# Redesigning an antibody Fv against a DUF5615 protein

Target, a DUF5615 domain-containing protein from Halobacteriales: MKLLCDEHVPPAVANALRGEGIDAASLSEELGSGTKDTDLLDYAAKREYIILTNDTDFVGETGHAGILYYDDQQVSPRELAGAIRNVDDRLPDEELVDRTLFVPDGWV

Starting Fv: VH: EVQLQQSGPELVKPGASVKISCKASGYTFTRSFLHWVKQSHGKSLEWVGYTVLGIDKTGYNQKFKSKATLTLDNSSRTAYMELRSLTSEDSAVYYCVRTPQGAIYDEFGYWGQGTTLTVSS VL: DIKMTQSPSSMYASLGERVTITCKASQGIRKFLSWFQQKPGKSPKTLIYRASNLADGVPSRFSGSGSGQDYSLTISSLEYEDMGIYYCLQDAKDPLTFGAGTKLELK

Predicted complex (target, then binder):
Amino acid sequence: MKLLCDEHVPPAVANALRGEGIDAASLSEELGSGTKDTDLLDYAAKREYIILTNDTDFVGETGHAGILYYDDQQVSPRELAGAIRNVDDRLPDEELVDRTLFVPDGWV
Amino acid sequence: EVQLQQSGPELVKPGASVKISCKASGYTFTRSFLHWVKQSHGKSLEWVGYTVLGIDKTGYNQKFKSKATLTLDNSSRTAYMELRSLTSEDSAVYYCVRTPQGAIYDEFGYWGQGTTLTVSS
Amino acid sequence: DIKMTQSPSSMYASLGERVTITCKASQGIRKFLSWFQQKPGKSPKTLIYRASNLADGVPSRFSGSGSGQDYSLTISSLEYEDMGIYYCLQDAKDPLTFGAGTKLELK
Repeated sequence: MKLLCDEHVPPAVANALRGEGIDAASLSEELGSGTKDTDLLDYAAKREYIILTNDTDFVGETGHAGILYYDDQQVSPRELAGAIRNVDDRLPDEELVDRTLFVPDGWV
Repeated sequence: EVQLQQSGPELVKPGASVKISCKASGYTFTRSFLHWVKQSHGKSLEWVGYTVLGIDKTGYNQKFKSKATLTLDNSSRTAYMELRSLTSEDSAVYYCVRTPQGAIYDEFGYWGQGTTLTVSS
Repeated sequence: DIKMTQSPSSMYASLGERVTITCKASQGIRKFLSWFQQKPGKSPKTLIYRASNLADGVPSRFSGSGSGQDYSLTISSLEYEDMGIYYCLQDAKDPLTFGAGTKLELK
């Protein structure tokens, strides 16, 4: 899977994802800071990036290759990356299109 | 095991409002979509909208946005649907529906028992 | 809105018969289709999700198939307990939309 981490995803999470062998890109590295949500959705959709975010505004939205939503208050980078590894192992990317999945939740 | 317990049947007059509740219970409470569905007089089902258990997010079928208000009390695990300016066309059975616990999709796996609403003069 | 056209509206079938119910979407729905069974006075019960996946606790005589706009539910050998009304649902695009139902009655 190809992940686009939004600007609020800690670098430690992106590093843990890469340690699990997941292609993780940072929004700030791709587009710079201050990118609007609509521009993020358009950019990700065109490149088939699944978006990793803690922003509730993305939950339940469509027109994307997939949303992975996390709550940043209680999740370790290692636990989150492991859960996302499990998603990638169990689901083809096409099953994530227009879907919101909650992580780590039931993916541990 | 997840269970959805809805409030009892309602008999109301046209022009009134009603608030239907749906309480979620189970061993583990994970974040999931909770949908509301209208079934008119043993006929086709219509999707009203959703709330997300565990976060403050709601979405509506535009057809119902002027009729229904969907809310959630996370502390009591109770979703609410308020229907306003009632007419006889609002007479139906209303269901709440939740995805299975630990499910990887938004499947419609757990249905409440339904709440019968009768709008009669 | 995606219109779901379900056929037939009702049918009679004998025990042990193979039964097929169809659902046609007005545009492609990428297998985001579910099937439900509703018995009189009861809530709907999910049979199939994502066009072909059998829900937990559903007998293996039920199967789903299809892609694009055309989907079907098959009961390989009808049993008494299978009588009721069957609905399809698409969840590919908001608003979510249901078929009008198929009433299945025993001969």

The site included target T56–G63, Y69 and the stretch from L91 to W107, mixing hydrophobic side chains with acidic residues and R99. Numbering was sequential along each chain. All structures and binding outcomes were predicted, not measured.

## Round 1

Heavy-chain I55V was paired with light-chain F32Y. I55 had packed against target T56, V59 and Y69, and F32 against target R99.

By the model's reckoning, the variant was a stronger binder than the starting design and became the baseline. V55 gave up target V59, while Y32 kept R99 and hydrogen-bonded to the target backbone at E95 and V97. The added hydroxyl plausibly helped, though neither replacement was tested alone.

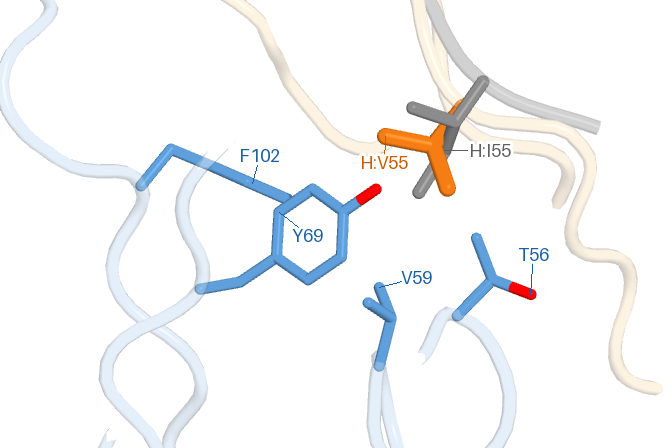
Heavy-chain I55V near target T56, V59 and Y69, with the old side chain gray, the new one orange and target residues blue. The close-ups each come from a single predicted structure, whose polar contacts are dashed; the description keeps to bonds found in a majority of the models.

## Round 2

The replacements were heavy-chain R31V and light-chain R50N. R31 had packed on target Y69 and F102, hydrogen-bonded to the V103 backbone, and held D105 by a salt bridge and a backbone hydrogen bond. R50 had formed a salt bridge with target E95.

According to the prediction, the pair made the binder far worse at holding the target. No reliable pose emerged. Removing positive charges that faced acidic residues was a likely cause.

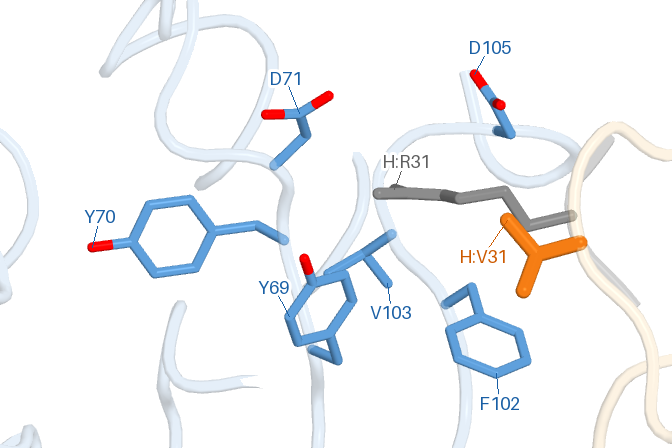
Heavy-chain R31V near target Y69, F102 and D105.

## Round 3

Heavy-chain V55H came with light-chain R30H. V55 had rested on target T56 and Y69, and R30 had paired with target D98.

When these were introduced, the predicted complex was much weaker, and its geometry uncertain. Histidine is bulkier and more polar than valine and, unlike arginine, mostly uncharged, so either change could have been responsible.

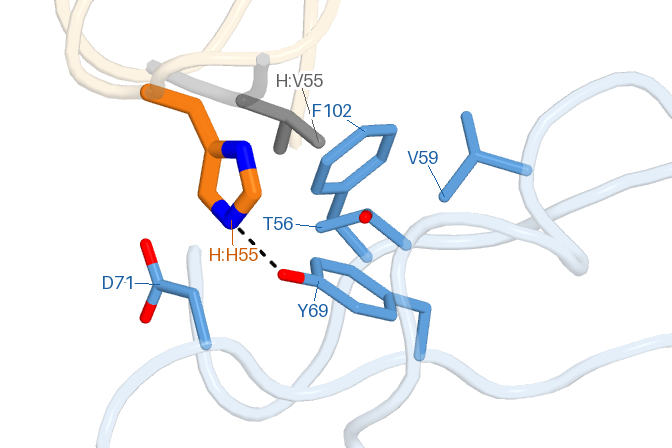
Heavy-chain V55H near target T56, V59 and Y69.

## Round 4

Heavy-chain R31V/V55L altered both residues lying against target Y69. R31 had also engaged target F102, V103 and D105, and V55 had touched T56.

With these in place, the binder was predicted to underperform the baseline badly, and could not be placed reliably. Sharing R31V with round 2 cast suspicion on that replacement without clearing V55L.

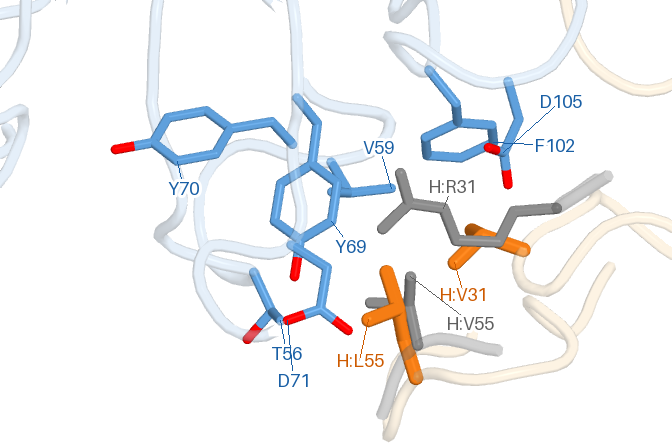
Heavy-chain R31V/V55L near target T56, Y69, F102 and D105.

## Round 5

Heavy-chain V52L/V55M lengthened two valines, which had packed on target F102 and on T56 and Y69, respectively.

Here the replacements sharply lowered predicted binding, leaving no trustworthy pose. Both remained hydrophobic, so shape was the likelier problem: this patch may have had little room for longer side chains.

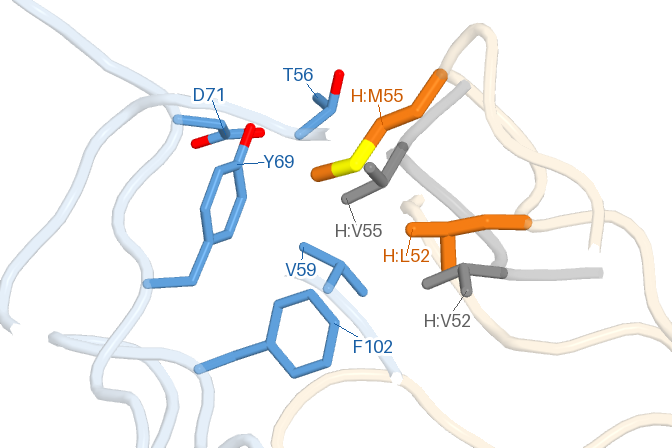
Heavy-chain V52L/V55M near target T56, Y69 and F102.

## Round 6

Heavy-chain V52S/I104V/Y105W joined light-chain A92L. The old residues had contacted target F102, W107 and L91 and, marginally, D98, in that order.

Relative to the baseline, the set seemed to strongly disfavor complex formation in the model. Without a dependable structure, lost packing at the smaller side chains could not be separated from crowding at the larger ones.

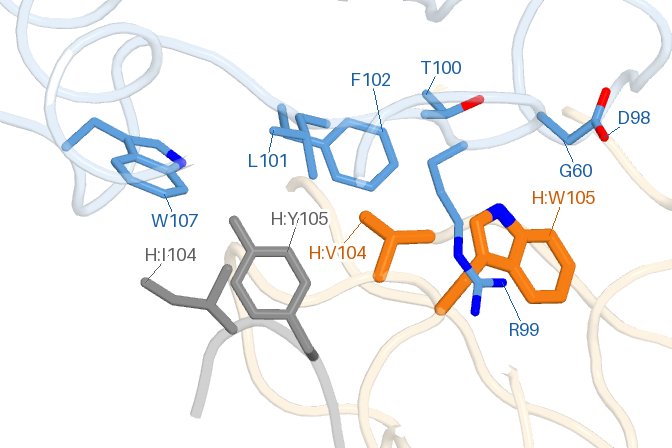
Heavy-chain I104V/Y105W near target R99, F102 and W107, with the variant overlaid on the earlier pose.

## Round 7

The replacements were light-chain Y32R/R50A. Y32 had bonded to the target backbone at E95 and V97 and packed on R99, while R50 had paired with target E95.

By the model's reckoning, the variant was about as good a binder as the baseline, which was retained. R32 bonded to the target backbone at E94, E95 and V97 but sat near the like-charged R99. A50 made no lasting contact, and light-chain D91 lost a backbone hydrogen bond to target R99. Gains and losses may have cancelled; the R50 salt bridge was dispensable in this combination.

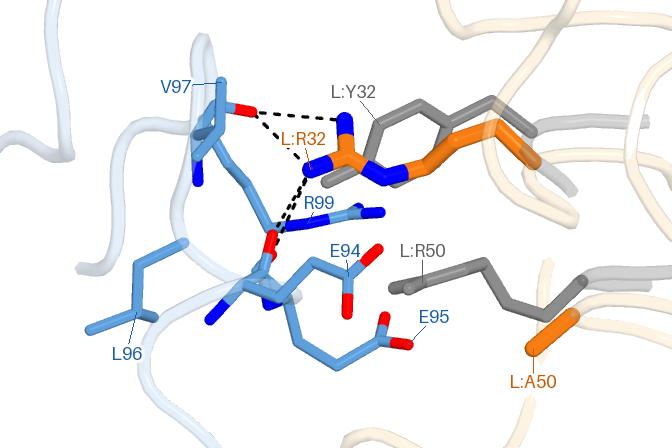
Light-chain Y32R/R50A near target E94, E95, V97 and R99.

## Round 8

Heavy-chain T30F accompanied light-chain A92P. T30 had only grazed target D105, and A92 had only grazed target D98.

According to the prediction, the pair made the binder better at holding the target, and it became the baseline. F30 packed on target D105 and G106, and P92 on T62 and D98. The added packing apparently outweighed losing the light-chain R30 salt bridge to target D98 and the light-chain D91 backbone hydrogen bond to target R99.

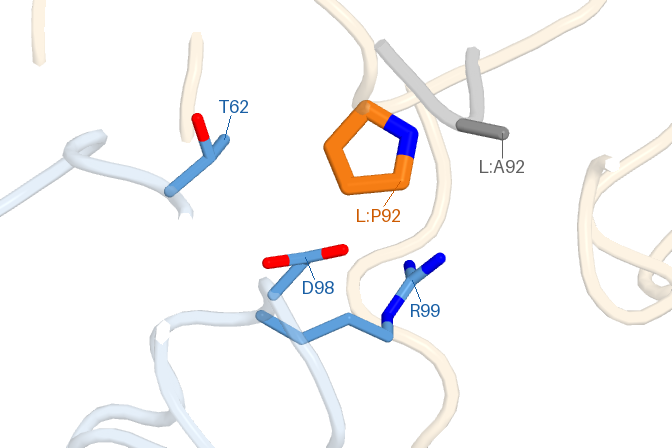
Light-chain A92P near target T62, D98 and R99.

## Round 9

Heavy-chain K57T was paired with light-chain R50H. K57 had packed on target V59, bonded to its backbone and formed a salt bridge with E61. R50 had paired with target E95.

When these were introduced, the modelled complex was far weaker. T57 and H50 still touched target V59 and E95, but both salt bridges and the hydrogen bond vanished, despite new packing by heavy-chain I104 and Y105. Since round 7 had tolerated losing R50, K57T was the likelier cause.

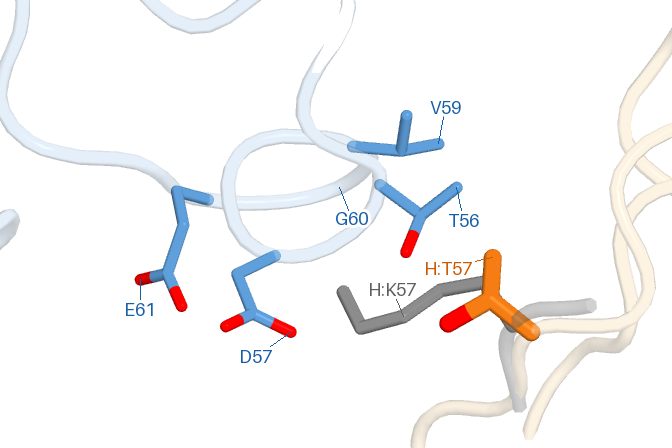
Heavy-chain K57T near target V59, G60 and E61.

## Round 10

The replacements were heavy-chain F30E/Y105F. F30 had covered target D105 and G106, while Y105 had no persistent contact in this baseline.

With these in place, the binder was predicted to underperform the baseline. Neither new residue engaged the target. Heavy-chain V52 gained target V59, but heavy-chain R31 lost its backbone hydrogen bond to target D105. Trading an aromatic ring for a negative charge near that aspartate probably hurt.

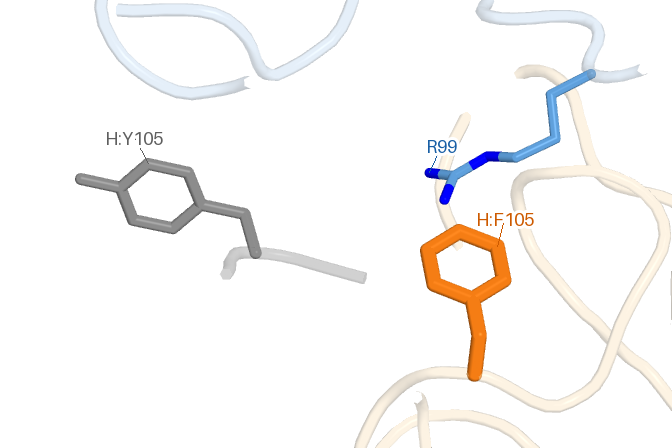
Heavy-chain Y105F near target R99, with the old binder overlaid on the new pose.

## Round 11

Heavy-chain R31P/V55P/Y105G came with light-chain Y32F. R31 had engaged target Y69, F102, V103 and D105; V55, T56 and Y69; and Y105, nothing consistently. Y32 had bonded to the target backbone at E94, E95 and V97 and packed on R99.

Here the set greatly lowered predicted binding. P31 kept only target F102, which P55 also reached, and G105 made no contact. F32 packed on target E95 and R99 without hydrogen bonds, and light-chain D91 lost its salt bridge to target R99. The missing polar contacts probably outweighed the new packing.

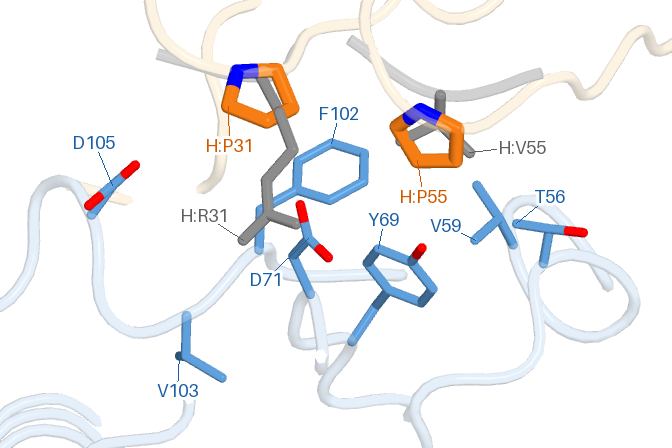
Heavy-chain R31P/V55P near target T56, Y69, F102 and D105.

## Round 12

Heavy-chain R31K/G102E joined light-chain R30N/D94Q. R31 had engaged target Y69, F102, V103 and D105, and R30 had packed on V97. G102 and D94 had no stable contacts.

Relative to the baseline, the set seemed to favor complex formation in the model, and it was carried forward. K31 kept all its predecessor's partners except target V103. N30 and Q94 bonded to the target backbone at E94 and G60, respectively. Heavy-chain E102 made no lasting contact, but heavy-chain E107 gained a salt bridge with target R99. Adding polar contacts while preserving the charge at 31 may have explained the gain.

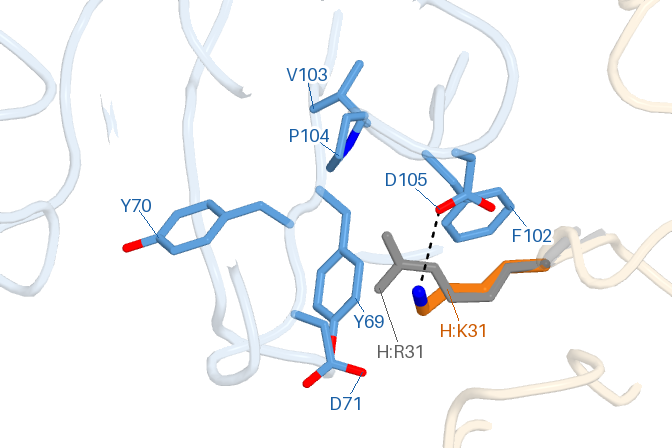
Heavy-chain R31K near target Y69, F102 and D105.

## Round 13

Heavy-chain K31L/F33Q accompanied light-chain N30V/Q94T. K31 had held target Y69, F102 and D105, and F33 had packed on V59, G60, T100 and F102. N30 and Q94 had bonded to the target backbone at E94 and G60.

By the model's reckoning, the variant was a far weaker binder than the baseline, with no credible pose. A charge, an aromatic ring and both amides went together, so no single loss could be blamed.

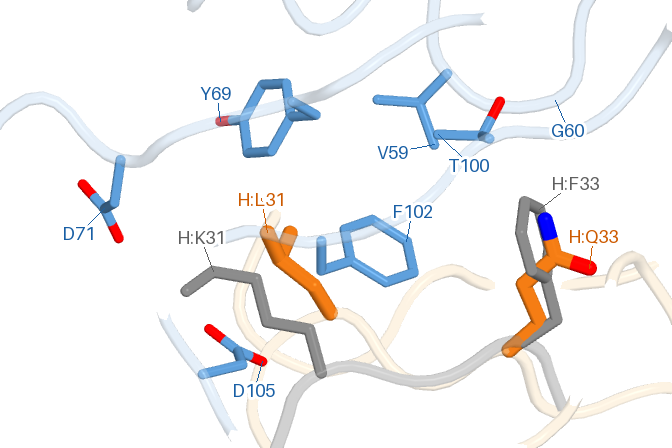
Heavy-chain K31L/F33Q near target V59, F102 and D105, with the variant overlaid on the earlier pose.

## Round 14

Heavy-chain Y50F/V52I/Y105G came with light-chain R50K. Y50 had bonded to the target V59 backbone, while V52, Y105 and R50 had contacted target F102, L91 and E95, respectively.

According to the prediction, the set made the binder worse at holding the target. F50 and G105 lost contact, I52 added target V59, and K50 kept the E95 salt bridge. Heavy-chain F33 lost target V59, and heavy-chain K57 lost its salt bridge to target E61 while gaining a bond to the T56 backbone. A disturbed grip on the target's V59–E61 loop may have contributed.

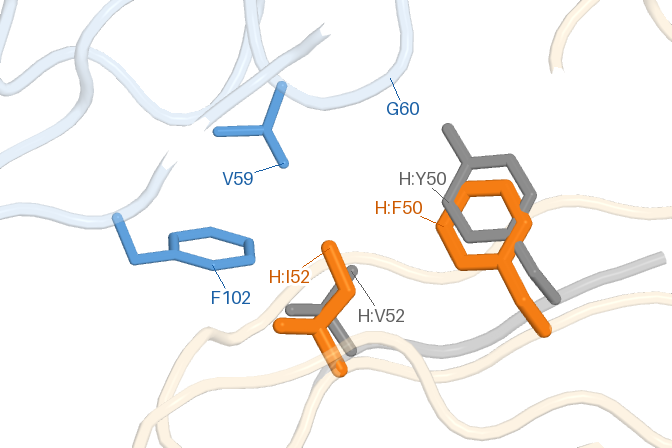
Heavy-chain Y50F/V52I near target V59, G60 and F102.

## Round 15

Heavy-chain F33W/K57Y/Q101Y joined light-chain R50N. F33 had packed on target V59, G60, T100 and F102, and K57 had engaged D57, V59 and E61. Q101 had brushed target W107, and R50 had paired with E95.

When these were introduced, the predicted complex was much weaker and its arrangement unresolved. Larger rings may have crowded the interface just as positive charges were removed.

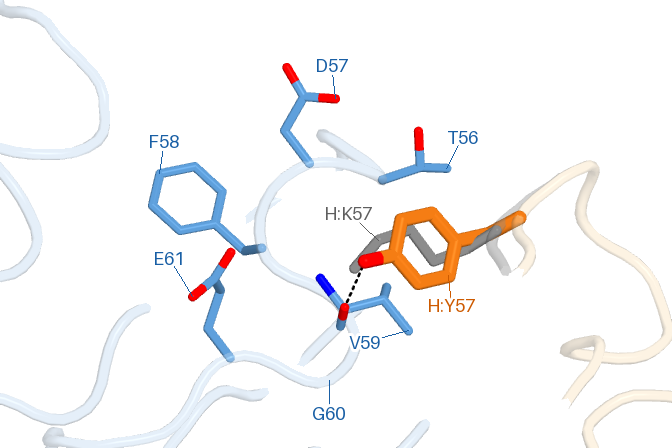
Heavy-chain K57Y near target D57, V59 and E61.

## Round 16

Heavy-chain K31S/F33L accompanied light-chain Y32F/P92R. K31 and F33 had flanked target F102, with K31 also pairing with D105. Y32 had bonded to the target backbone at E94, E95 and V97, and P92 had packed on target T62, D98 and R99.

With these in place, the binder was predicted to fall far below the baseline. No convincing pose was found, perhaps because both chains lost anchors at once.

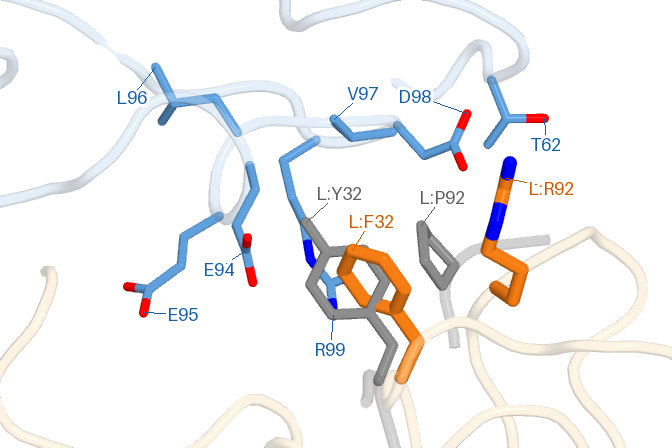
Light-chain Y32F/P92R near target E95, D98 and R99, with the variant overlaid on the earlier pose.

## Round 17

Light-chain Y32F/P92E changed two residues that had packed on target R99. Y32 had also bonded to the nearby target backbone, and P92 had touched target T62 and D98.

Here the pair steeply lowered predicted binding. F32 retained only the R99 packing, and E92 lay near the like-charged target D98. Lost hydrogen bonds and repulsion probably compounded each other.

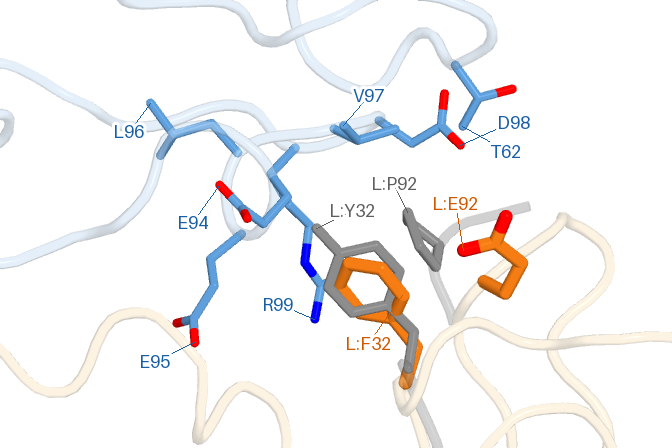
Light-chain Y32F/P92E near target E95, V97, D98 and R99.

## Round 18

The replacements were heavy-chain F33L/Y105D. F33 had spanned target V59, G60, T100 and F102, and Y105 had packed on target L91.

Relative to the baseline, the pair seemed to strongly disfavor complex formation in the model. L33 reached only target F102, and heavy-chain D105 made no lasting contact. Heavy-chain Y50 and V52 gained contacts at target G60 and V59, but heavy-chain E107 lost its salt bridge to target R99, and light-chain P92 lost target T62. Leucine probably could not cover the surface the ring had.

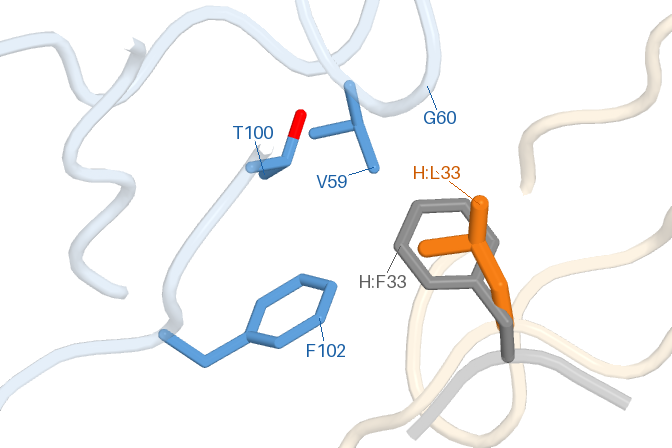
Heavy-chain F33L near target V59, G60, T100 and F102.

## What the target favored

The best design came from round 12, carrying heavy-chain T30F/R31K/I55V/G102E and light-chain R30N/F32Y/A92P/D94Q. Its predicted binding was far better than the start's, with a confidently modelled interface.

Final Fv: VH: EVQLQQSGPELVKPGASVKISCKASGYTFFKSFLHWVKQSHGKSLEWVGYTVLGVDKTGYNQKFKSKATLTLDNSSRTAYMELRSLTSEDSAVYYCVRTPQEAIYDEFGYWGQGTTLTVSS VL: DIKMTQSPSSMYASLGERVTITCKASQGINKYLSWFQQKPGKSPKTLIYRASNLADGVPSRFSGSGSGQDYSLTISSLEYEDMGIYYCLQDPKQPLTFGAGTKLELK

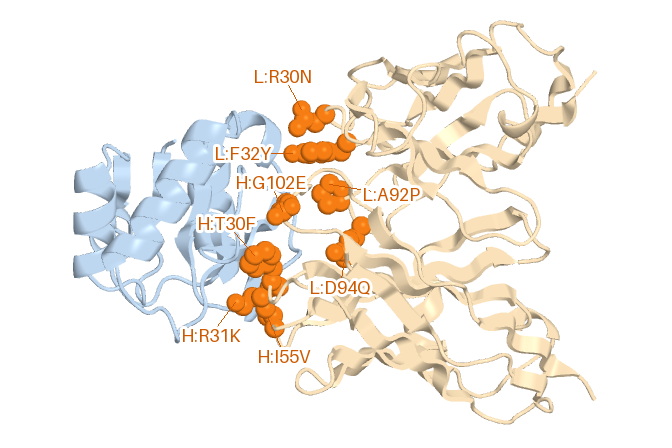
The final complex, with the target pale blue, the binder pale orange and side chains differing from the start as orange spheres.

Because replacements always came in groups, these preferences remained inferences. On the heavy chain, the predictions favored phenylalanine at 33 across target V59, G60, T100 and F102, with compact valines at 52 and 55. They favored long, positive side chains at 31 and 57, facing target D105 and E61. F30 added packing at target D105 and G106, Y50 bonded to the target V59 backbone, and Y105 touched target L91.

On the light chain, they favored hydrogen-bond donors for the target's exposed backbone: Y32 and N30 around E94–V97, and Q94 at G60. Proline suited position 92, against target T62, D98 and R99. Light-chain D91 and heavy-chain E107 paired with target R99, while light-chain K93 and the apparently less essential R50 paired with target D98 and E95.

The predictions argued against removing the heavy-chain charges at 31 and 57, replacing heavy-chain F33, enlarging the valines, dropping the light-chain Y32 hydroxyl without supplying another donor, or placing acidic side chains beside target D98 or D105.